# Substitutions in a nanobody against a metal-dependent hydrolase

The target was a metal-dependent hydrolase from Planctomycetota, possibly a single domain of it.

Target sequence: MIDVNVNLSRWPFRRLPYDETPRLIEKLLASGITEAWAGSFDGLLHQDVAGVNARLTAECRSSGGLLKPVGTIHPLLPDWEDDVRRCGEQYGMHAIRLNPNYHGYRLDDPVCDQLLDLAAERQLVVQVALKMEDVRTHHPLMKVPTVDVAPLEALVRRHPQARLVILNGSGTVTSAAAANLTTLGPVYFDISHAEQVGALEQLVKVVPHERLLFGSHFPFFNLESALLKFRESELGGAVTSAIQSGNAKTLMGKK

Starting nanobody, numbered sequentially along the chain: QVQLQESGGGLVQAGGSLRLSCAASGRTSGILVYGWFRQAPGKEREFVAAIFTFSRPPNYADSVKGRFTISRDNAKNTVYLQMNSLKPEDTAVYYCAALARPDDEIGDEYWGQGTQVTVSS

Predicted complex (target, then binder):
């Protein structure tokens, strides 16, 4: 099973379970996860993003192939273009992760167009995390609204070749809007926020199941709860296998 | 430990301007965000503005957007709140606050003593 939505390091605002990488690895393995796409919480607030990506790469290399690093790009920092180059060329990463709300830009900012072009040149998948934690838990000085998705359709239309993964998107992007986006380009969605009973069954009725990815949002969410979604759903073996691994392999161009 | 000292409060006529300062001292290297809150008599303390020590644009309450500007002088460890087009509704005690990166707990939160701003009709 491939988990496209895992986070390493310490959440800056409170302790999370499994915020130490060795324990996180043990939990993933014990749960049947064979590949996890891992970003770093350090990328949200650190100014030295190059250092964040280097440390993330080193941690993932010591995981026995379980963790695949997903580098942070903060396009408002000086020399952010070199961070894209390092992720794709120096570290050989398959994906990068964006946090527009934490980094203070919108999806209609011209820098997003430049970023998607640079990622496409290096065949990088671009993950866009729409939120991290519930806004009601935010400190008043550090309120981080959910990413405004109104510009997302236009962004996809301008970049129809960009391989995009929308993380944490349920409840922010409607199923109808998600289905429409999949017709405009190679746009995928994780299921981490599809939490209501029967939510996954309803989602596959509207969004092509080939565009859905298993993503746990671990360690924010309990990993057992993420796995329970498949046991609560009557999807059939082929659909389940596609969402659990096959679609992520297709996204990366693997057979 | 971080200490915050506000200054620049006072009495001003509606439509006027005032600039608040917040000098930070002590172990300021771990601070993530500085901000201003205000509290009018008989009301709850409310958020006004925040400025981050990392690359992100400042944040403002809707009631002050376009009229107030928060800025920071890194060399002086001082945060400013430029308040323009002041209204009687802006009358409050203004508090400087800072949030530091938690070591093992959330809430390394620091507050100044407050400075009074009074806007007359």

All structures and binding effects here were computed rather than measured, and may be mistaken.

## CDR1 and CDR2 at a hydrophobic surface

The first trial, F52R in CDR2, was disfavored by the calculation. The nanobody's Phe52 had rested against the target's Met142, whereas the arginine variant could not be placed reliably. A charged side chain probably made a poor substitute for an aromatic ring on this nonpolar surface.

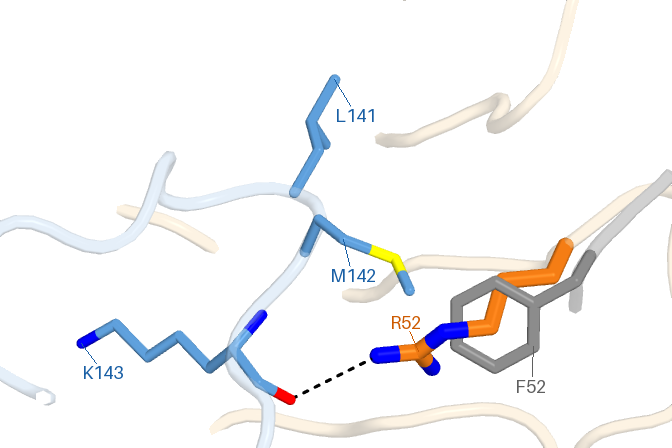
F52R near the target's Leu141, Met142 and Lys143, with the old side chain in gray, the new one in orange and target residues in blue. Throughout, dashed lines are the polar contacts of just the one model drawn; only those that persist from model to model count as bonds in the text.

L32M in CDR1 made little difference to the calculation. Leucine had touched the target's Leu45, and methionine reached its Phe13 instead, apparently an even trade of hydrophobic partners. The starting design remained the current lead.

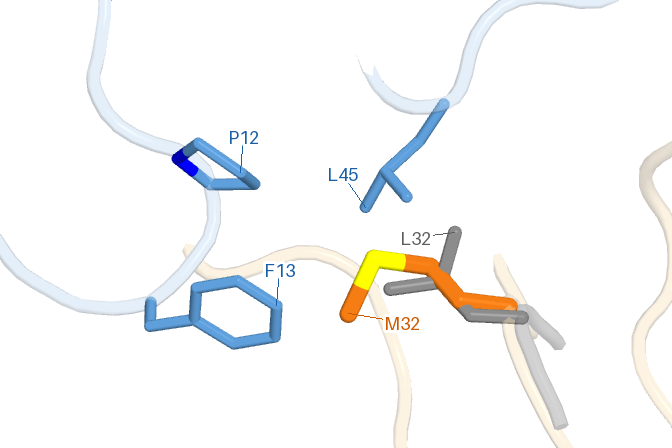
L32M with the target's Pro12, Phe13 and Leu45.

The calculation strongly disfavored A50Y. The small CDR2 alanine had only grazed the target's Leu141, and with tyrosine no dependable binding arrangement emerged. There may have been too little room for a ring.

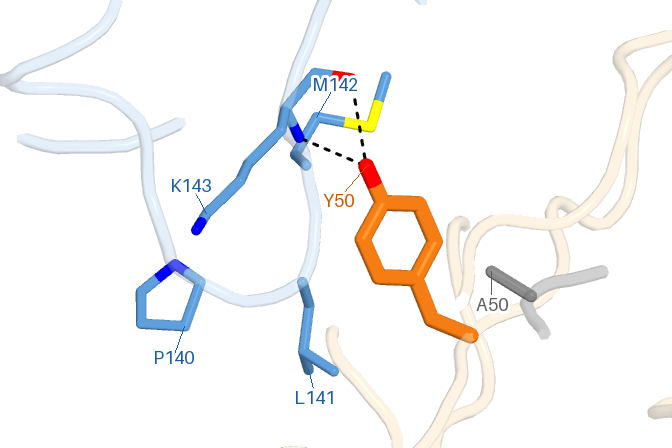
A50Y beside the target's Pro140 to Lys143.

## CDR3 at the target's Pro12 loop, and CDR2 at His103

I106P in CDR3 was neither favored nor disfavored, and was not kept. Neither isoleucine nor proline made lasting contact with the target. A salt bridge appeared between the nanobody's Asp104 and the target's Arg15, but brought no net predicted benefit.

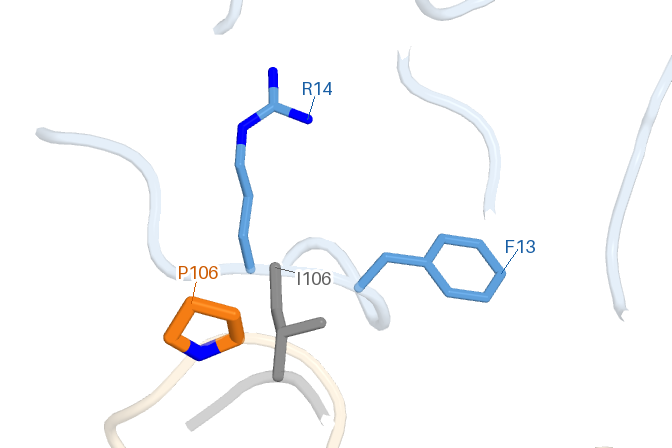
I106P near the target's Phe13 and Arg14.

R56K in CDR2 was disfavored despite preserving the positive charge. Arginine had lain against the target's His103, while lysine left the complex without a well-defined arrangement. This suggested that arginine's reach or its flat guanidinium group mattered beyond charge alone.

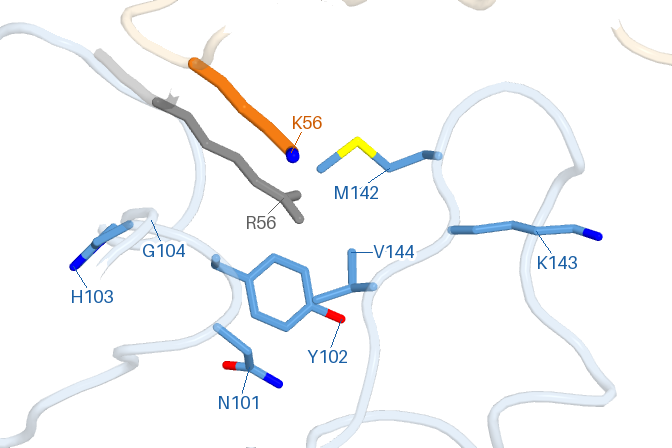
R56K with the target's Asn101 to Gly104 and Met142 to Val144.

The calculation favored G107A, which became the current lead. Glycine had made no persistent contact, but the alanine's backbone formed a hydrogen bond with the backbone of the target's Pro12. Next door, the nanobody's Ile106 gained contact with the target's Arg15. Alanine allows fewer backbone conformations than glycine, so it may have steadied CDR3 against this loop.

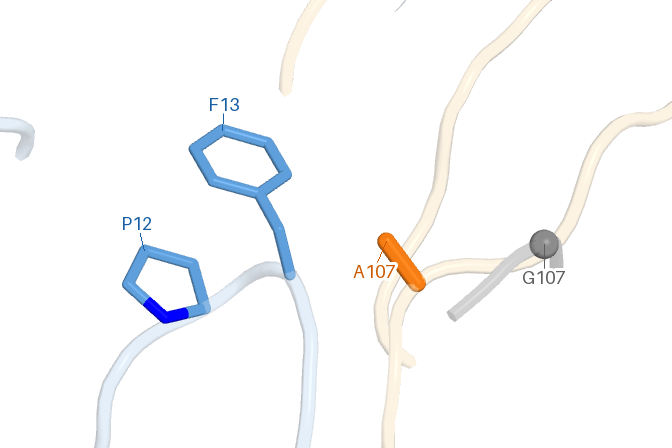
G107A near the target's Pro12 and Phe13, with the old binder overlaid on the new pose.

Made on this new lead, I106D was disfavored. Isoleucine had been nestled against the target's Arg14 and Arg15, but aspartate engaged neither, despite its opposite charge. The nanobody's Pro102 picked up the target's Phe13, while Ala107 lost its hydrogen bond. The arginines seemed to serve here as a packing surface more than as charge partners.

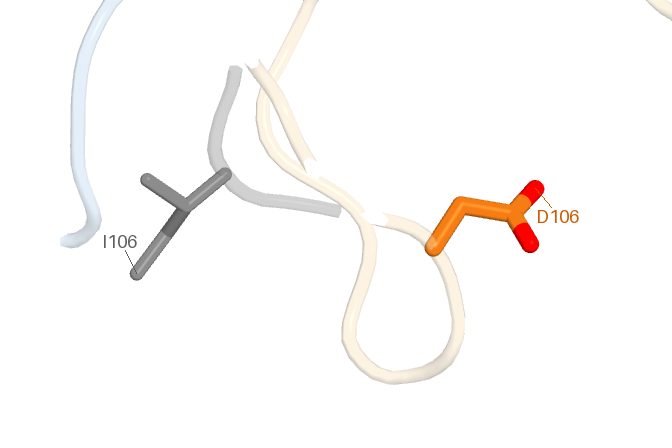
I106D, with the old binder overlaid on the new pose and no target residue near enough to draw.

A107S was also disfavored by the calculation. Serine lost the backbone bond to the target's Pro12, and Ile106 came away from both target arginines. New contacts from the nanobody's Pro57 to the target's Gly104, and from its Pro102 to Pro12, did not compensate. A polar hydroxyl may have suited this nonpolar spot poorly.

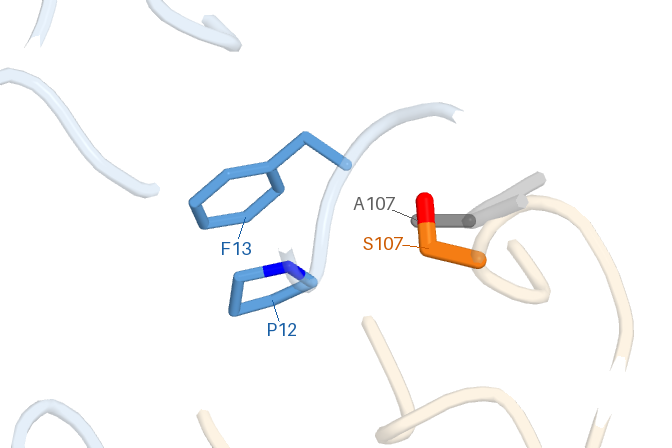
A107S beside the target's Pro12 and Phe13.

## Around the target's His139 to Met142, and back to Pro12

E109H in CDR3 was heavily disfavored. Glutamate had both hydrogen-bonded to the target's His139 and packed against it, and histidine kept just the hydrogen bond. The contacts hardly explained so large a drop, though the loss of negative charge may have contributed.

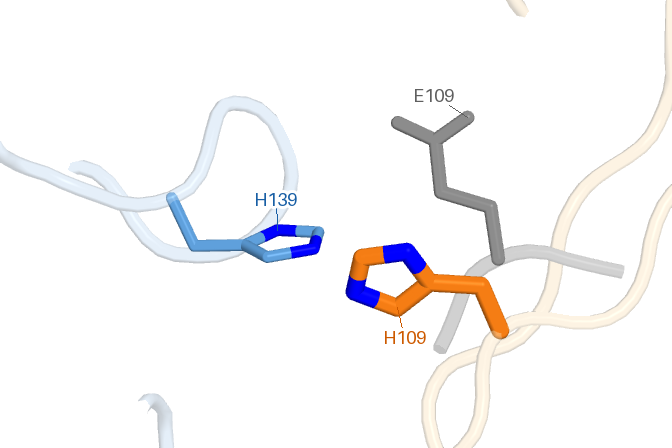
E109H with the target's His139.

The calculation disfavored F52L. Leucine still touched the target's Met142, but the nanobody's Phe54 lost that contact and Ile106 left the target's Arg14 and Arg15. The nanobody's Leu32 gained the target's Pro12. Together with F52R, this suggested that position 52 benefited from the ring's shape as well as its hydrophobicity.

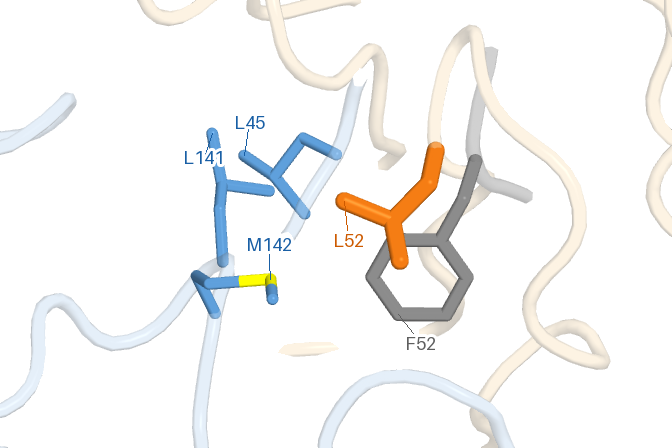
F52L among the target's Leu45, Leu141 and Met142.

With A107M, the calculation showed no clear preference, so alanine stayed. Methionine preserved the backbone bond to the target's Pro12 and added packing against Pro12 and Phe13, while the nanobody's Glu109 lost its packing against the target's His139. A longer nonpolar side chain apparently fitted, without any overall gain.

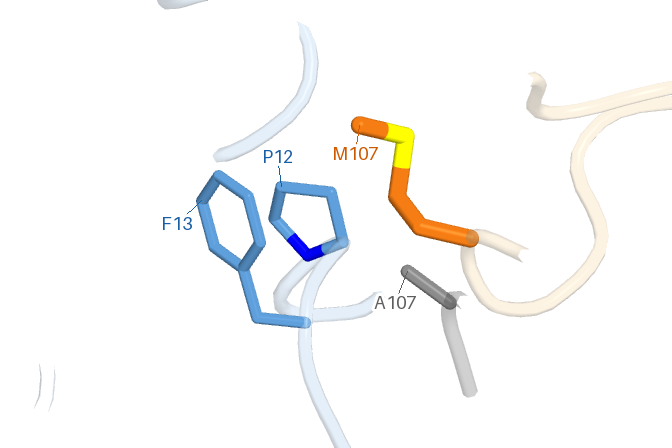
A107M against the target's Pro12 and Phe13.

Y34M in CDR1 was strongly favored by the calculation and joined G107A in the current lead. Tyrosine had merely brushed the target's Leu141, and methionine had no consistent target contact at all. Elsewhere, the nanobody's Val33 gained the target's Met142 and Pro57 gained its Gly104, while Leu32 and Glu109 lost packing against the target's Leu45 and His139, respectively. The benefit was probably indirect, with a slimmer, flexible side chain letting nearby residues settle differently.

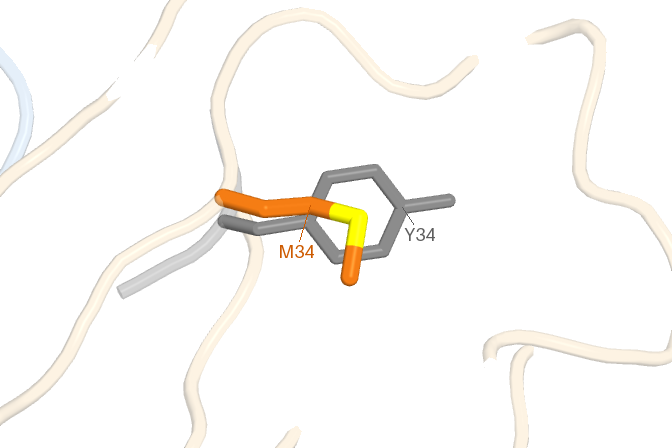
Y34M, with no target residue close enough to be shown.

## CDR3 and CDR1 around the target's Phe13 and Leu45

On the lead carrying both substitutions, I106L was disfavored. Isoleucine had contacted the target's Phe13 and Arg14, whereas leucine shifted to Arg14 and Arg15. The nanobody's Arg56 also gained contact with the target's Tyr102. As the two isomers are similarly hydrophobic, side-chain shape and the loss of Phe13 were plausible causes.

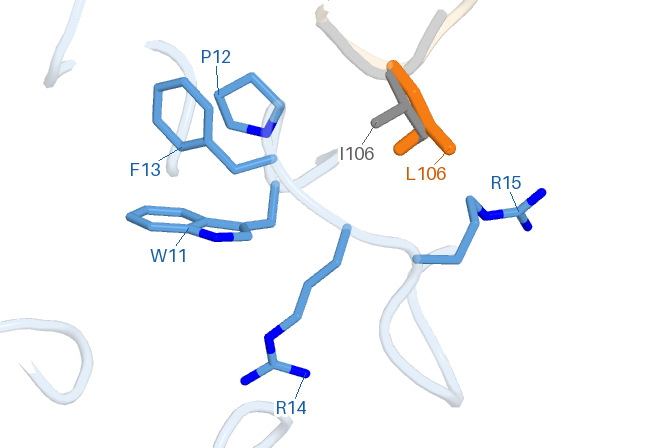
I106L along the target's Trp11 to Arg15.

The calculation came out strongly against L32Q. Leucine had only skimmed the target's Leu45 in the current lead, and glutamine actually packed against it. Closer contact may have been costly because it set a polar amide against a hydrophobic residue, which would fit the earlier tolerance of methionine.

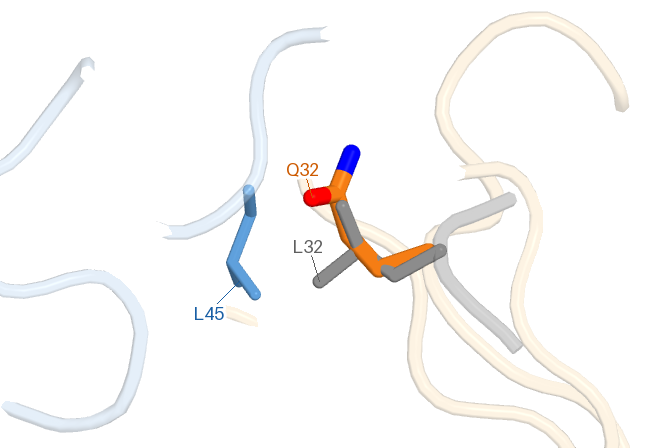
L32Q next to the target's Leu45.

L99Y in CDR3 was sharply disfavored. Leucine had sat against the target's His139 and Leu141, and the tyrosine variant yielded no trustworthy placement. As at position 50, a bulky ring near Leu141 may have crowded the interface.

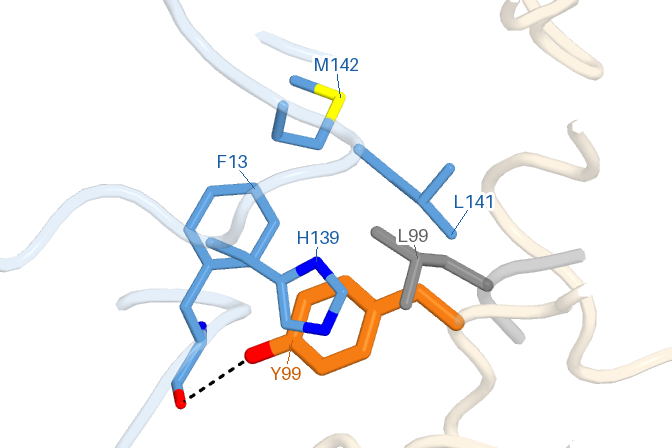
L99Y with the target's Phe13, His139, Leu141 and Met142.

## CDR2 near the target's Tyr102 and Gly104

P57N was disfavored by a wide margin. Proline had touched the target's Leu76 and Gly104. Asparagine kept Gly104 and hydrogen-bonded to its backbone, but lost Leu76. The nanobody's Leu32 and Phe52 gained the target's Phe13 and Val144, respectively, and its Asn59 bonded to the backbone of the target's Lys143. However, the nanobody's Phe54 left the target's Met142, and Ser55 lost its backbone hydrogen bond to the target's His74. Proline's rigid ring had probably helped hold CDR2 in shape.

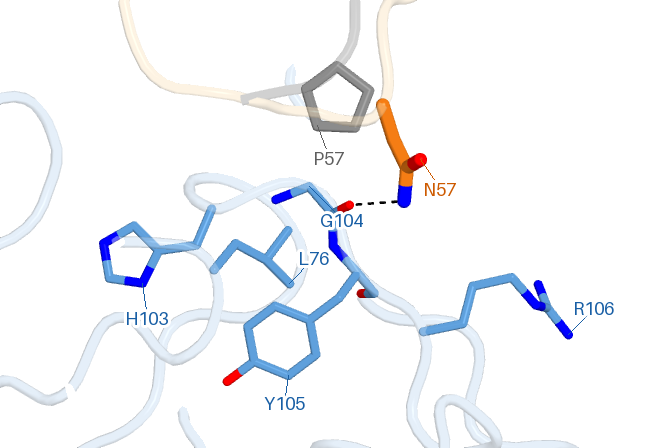
P57N near the target's Leu76 and His103 to Arg106.

F54Y left the calculation essentially unmoved and was not carried forward. Phenylalanine had contacted the target's Leu45 and Met142. Tyrosine kept Leu45, exchanged Met142 for Gln47 and hydrogen-bonded to the backbone of the target's Tyr102. The gains and the loss seemed to cancel.

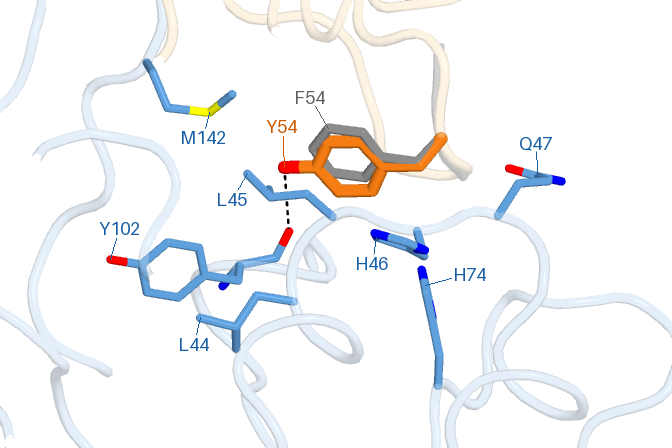
F54Y with the target's Leu44 to Gln47, His74, Tyr102 and Met142.

## The interface as a whole

The best design overall was Y34M/G107A. The calculation strongly favored it over the start, although its modelled interface was only moderately confident.

Final sequence: QVQLQESGGGLVQAGGSLRLSCAASGRTSGILVMGWFRQAPGKEREFVAAIFTFSRPPNYADSVKGRFTISRDNAKNTVYLQMNSLKPEDTAVYYCAALARPDDEIADEYWGQGTQVTVSS

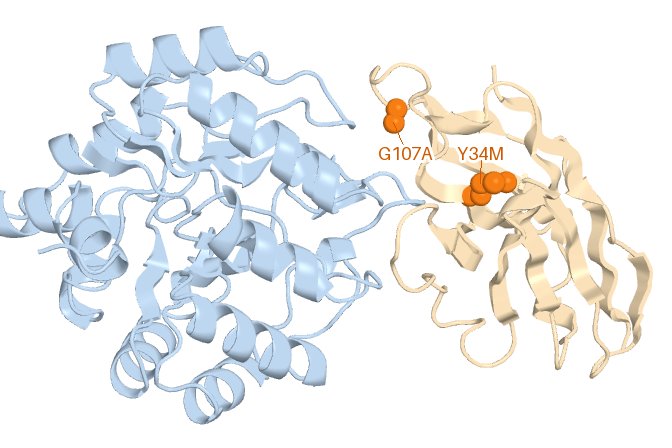
The final complex, with the target in pale blue, the nanobody in pale orange and the substituted side chains as orange spheres.

The predictions favored nonpolar cover for the target's Pro140 to Met142, supplied by the nanobody's Val33, Phe52, Phe54 and Leu99 and by framework residues Phe37 and Phe47. Phenylalanine was preferred at position 52, while either phenylalanine or tyrosine served at 54. Small alanine suited position 50, methionine was much preferred to tyrosine at 34, and a nonpolar side chain suited 32.

In CDR2, they favored Arg56, which bonded to the backbone of the target's Asn101 and Tyr102, and rigid Pro57 against the target's Leu76 and Gly104. The nanobody's Thr53 and Ser55 added backbone hydrogen bonds to the target's Gln47 and His74. In CDR3, they favored Glu109 at the target's His139, Ile106 against its Phe13 and Arg14, and alanine or methionine at 107 with a backbone bond to its Pro12.

The predictions argued against tyrosine at 50 or 99, polar replacements at 32, 52, 57, 106 or 107, and histidine at 109. Even the conservative R56K and I106L were disfavored, and an added contact was of little predicted value when it came at the expense of existing ones.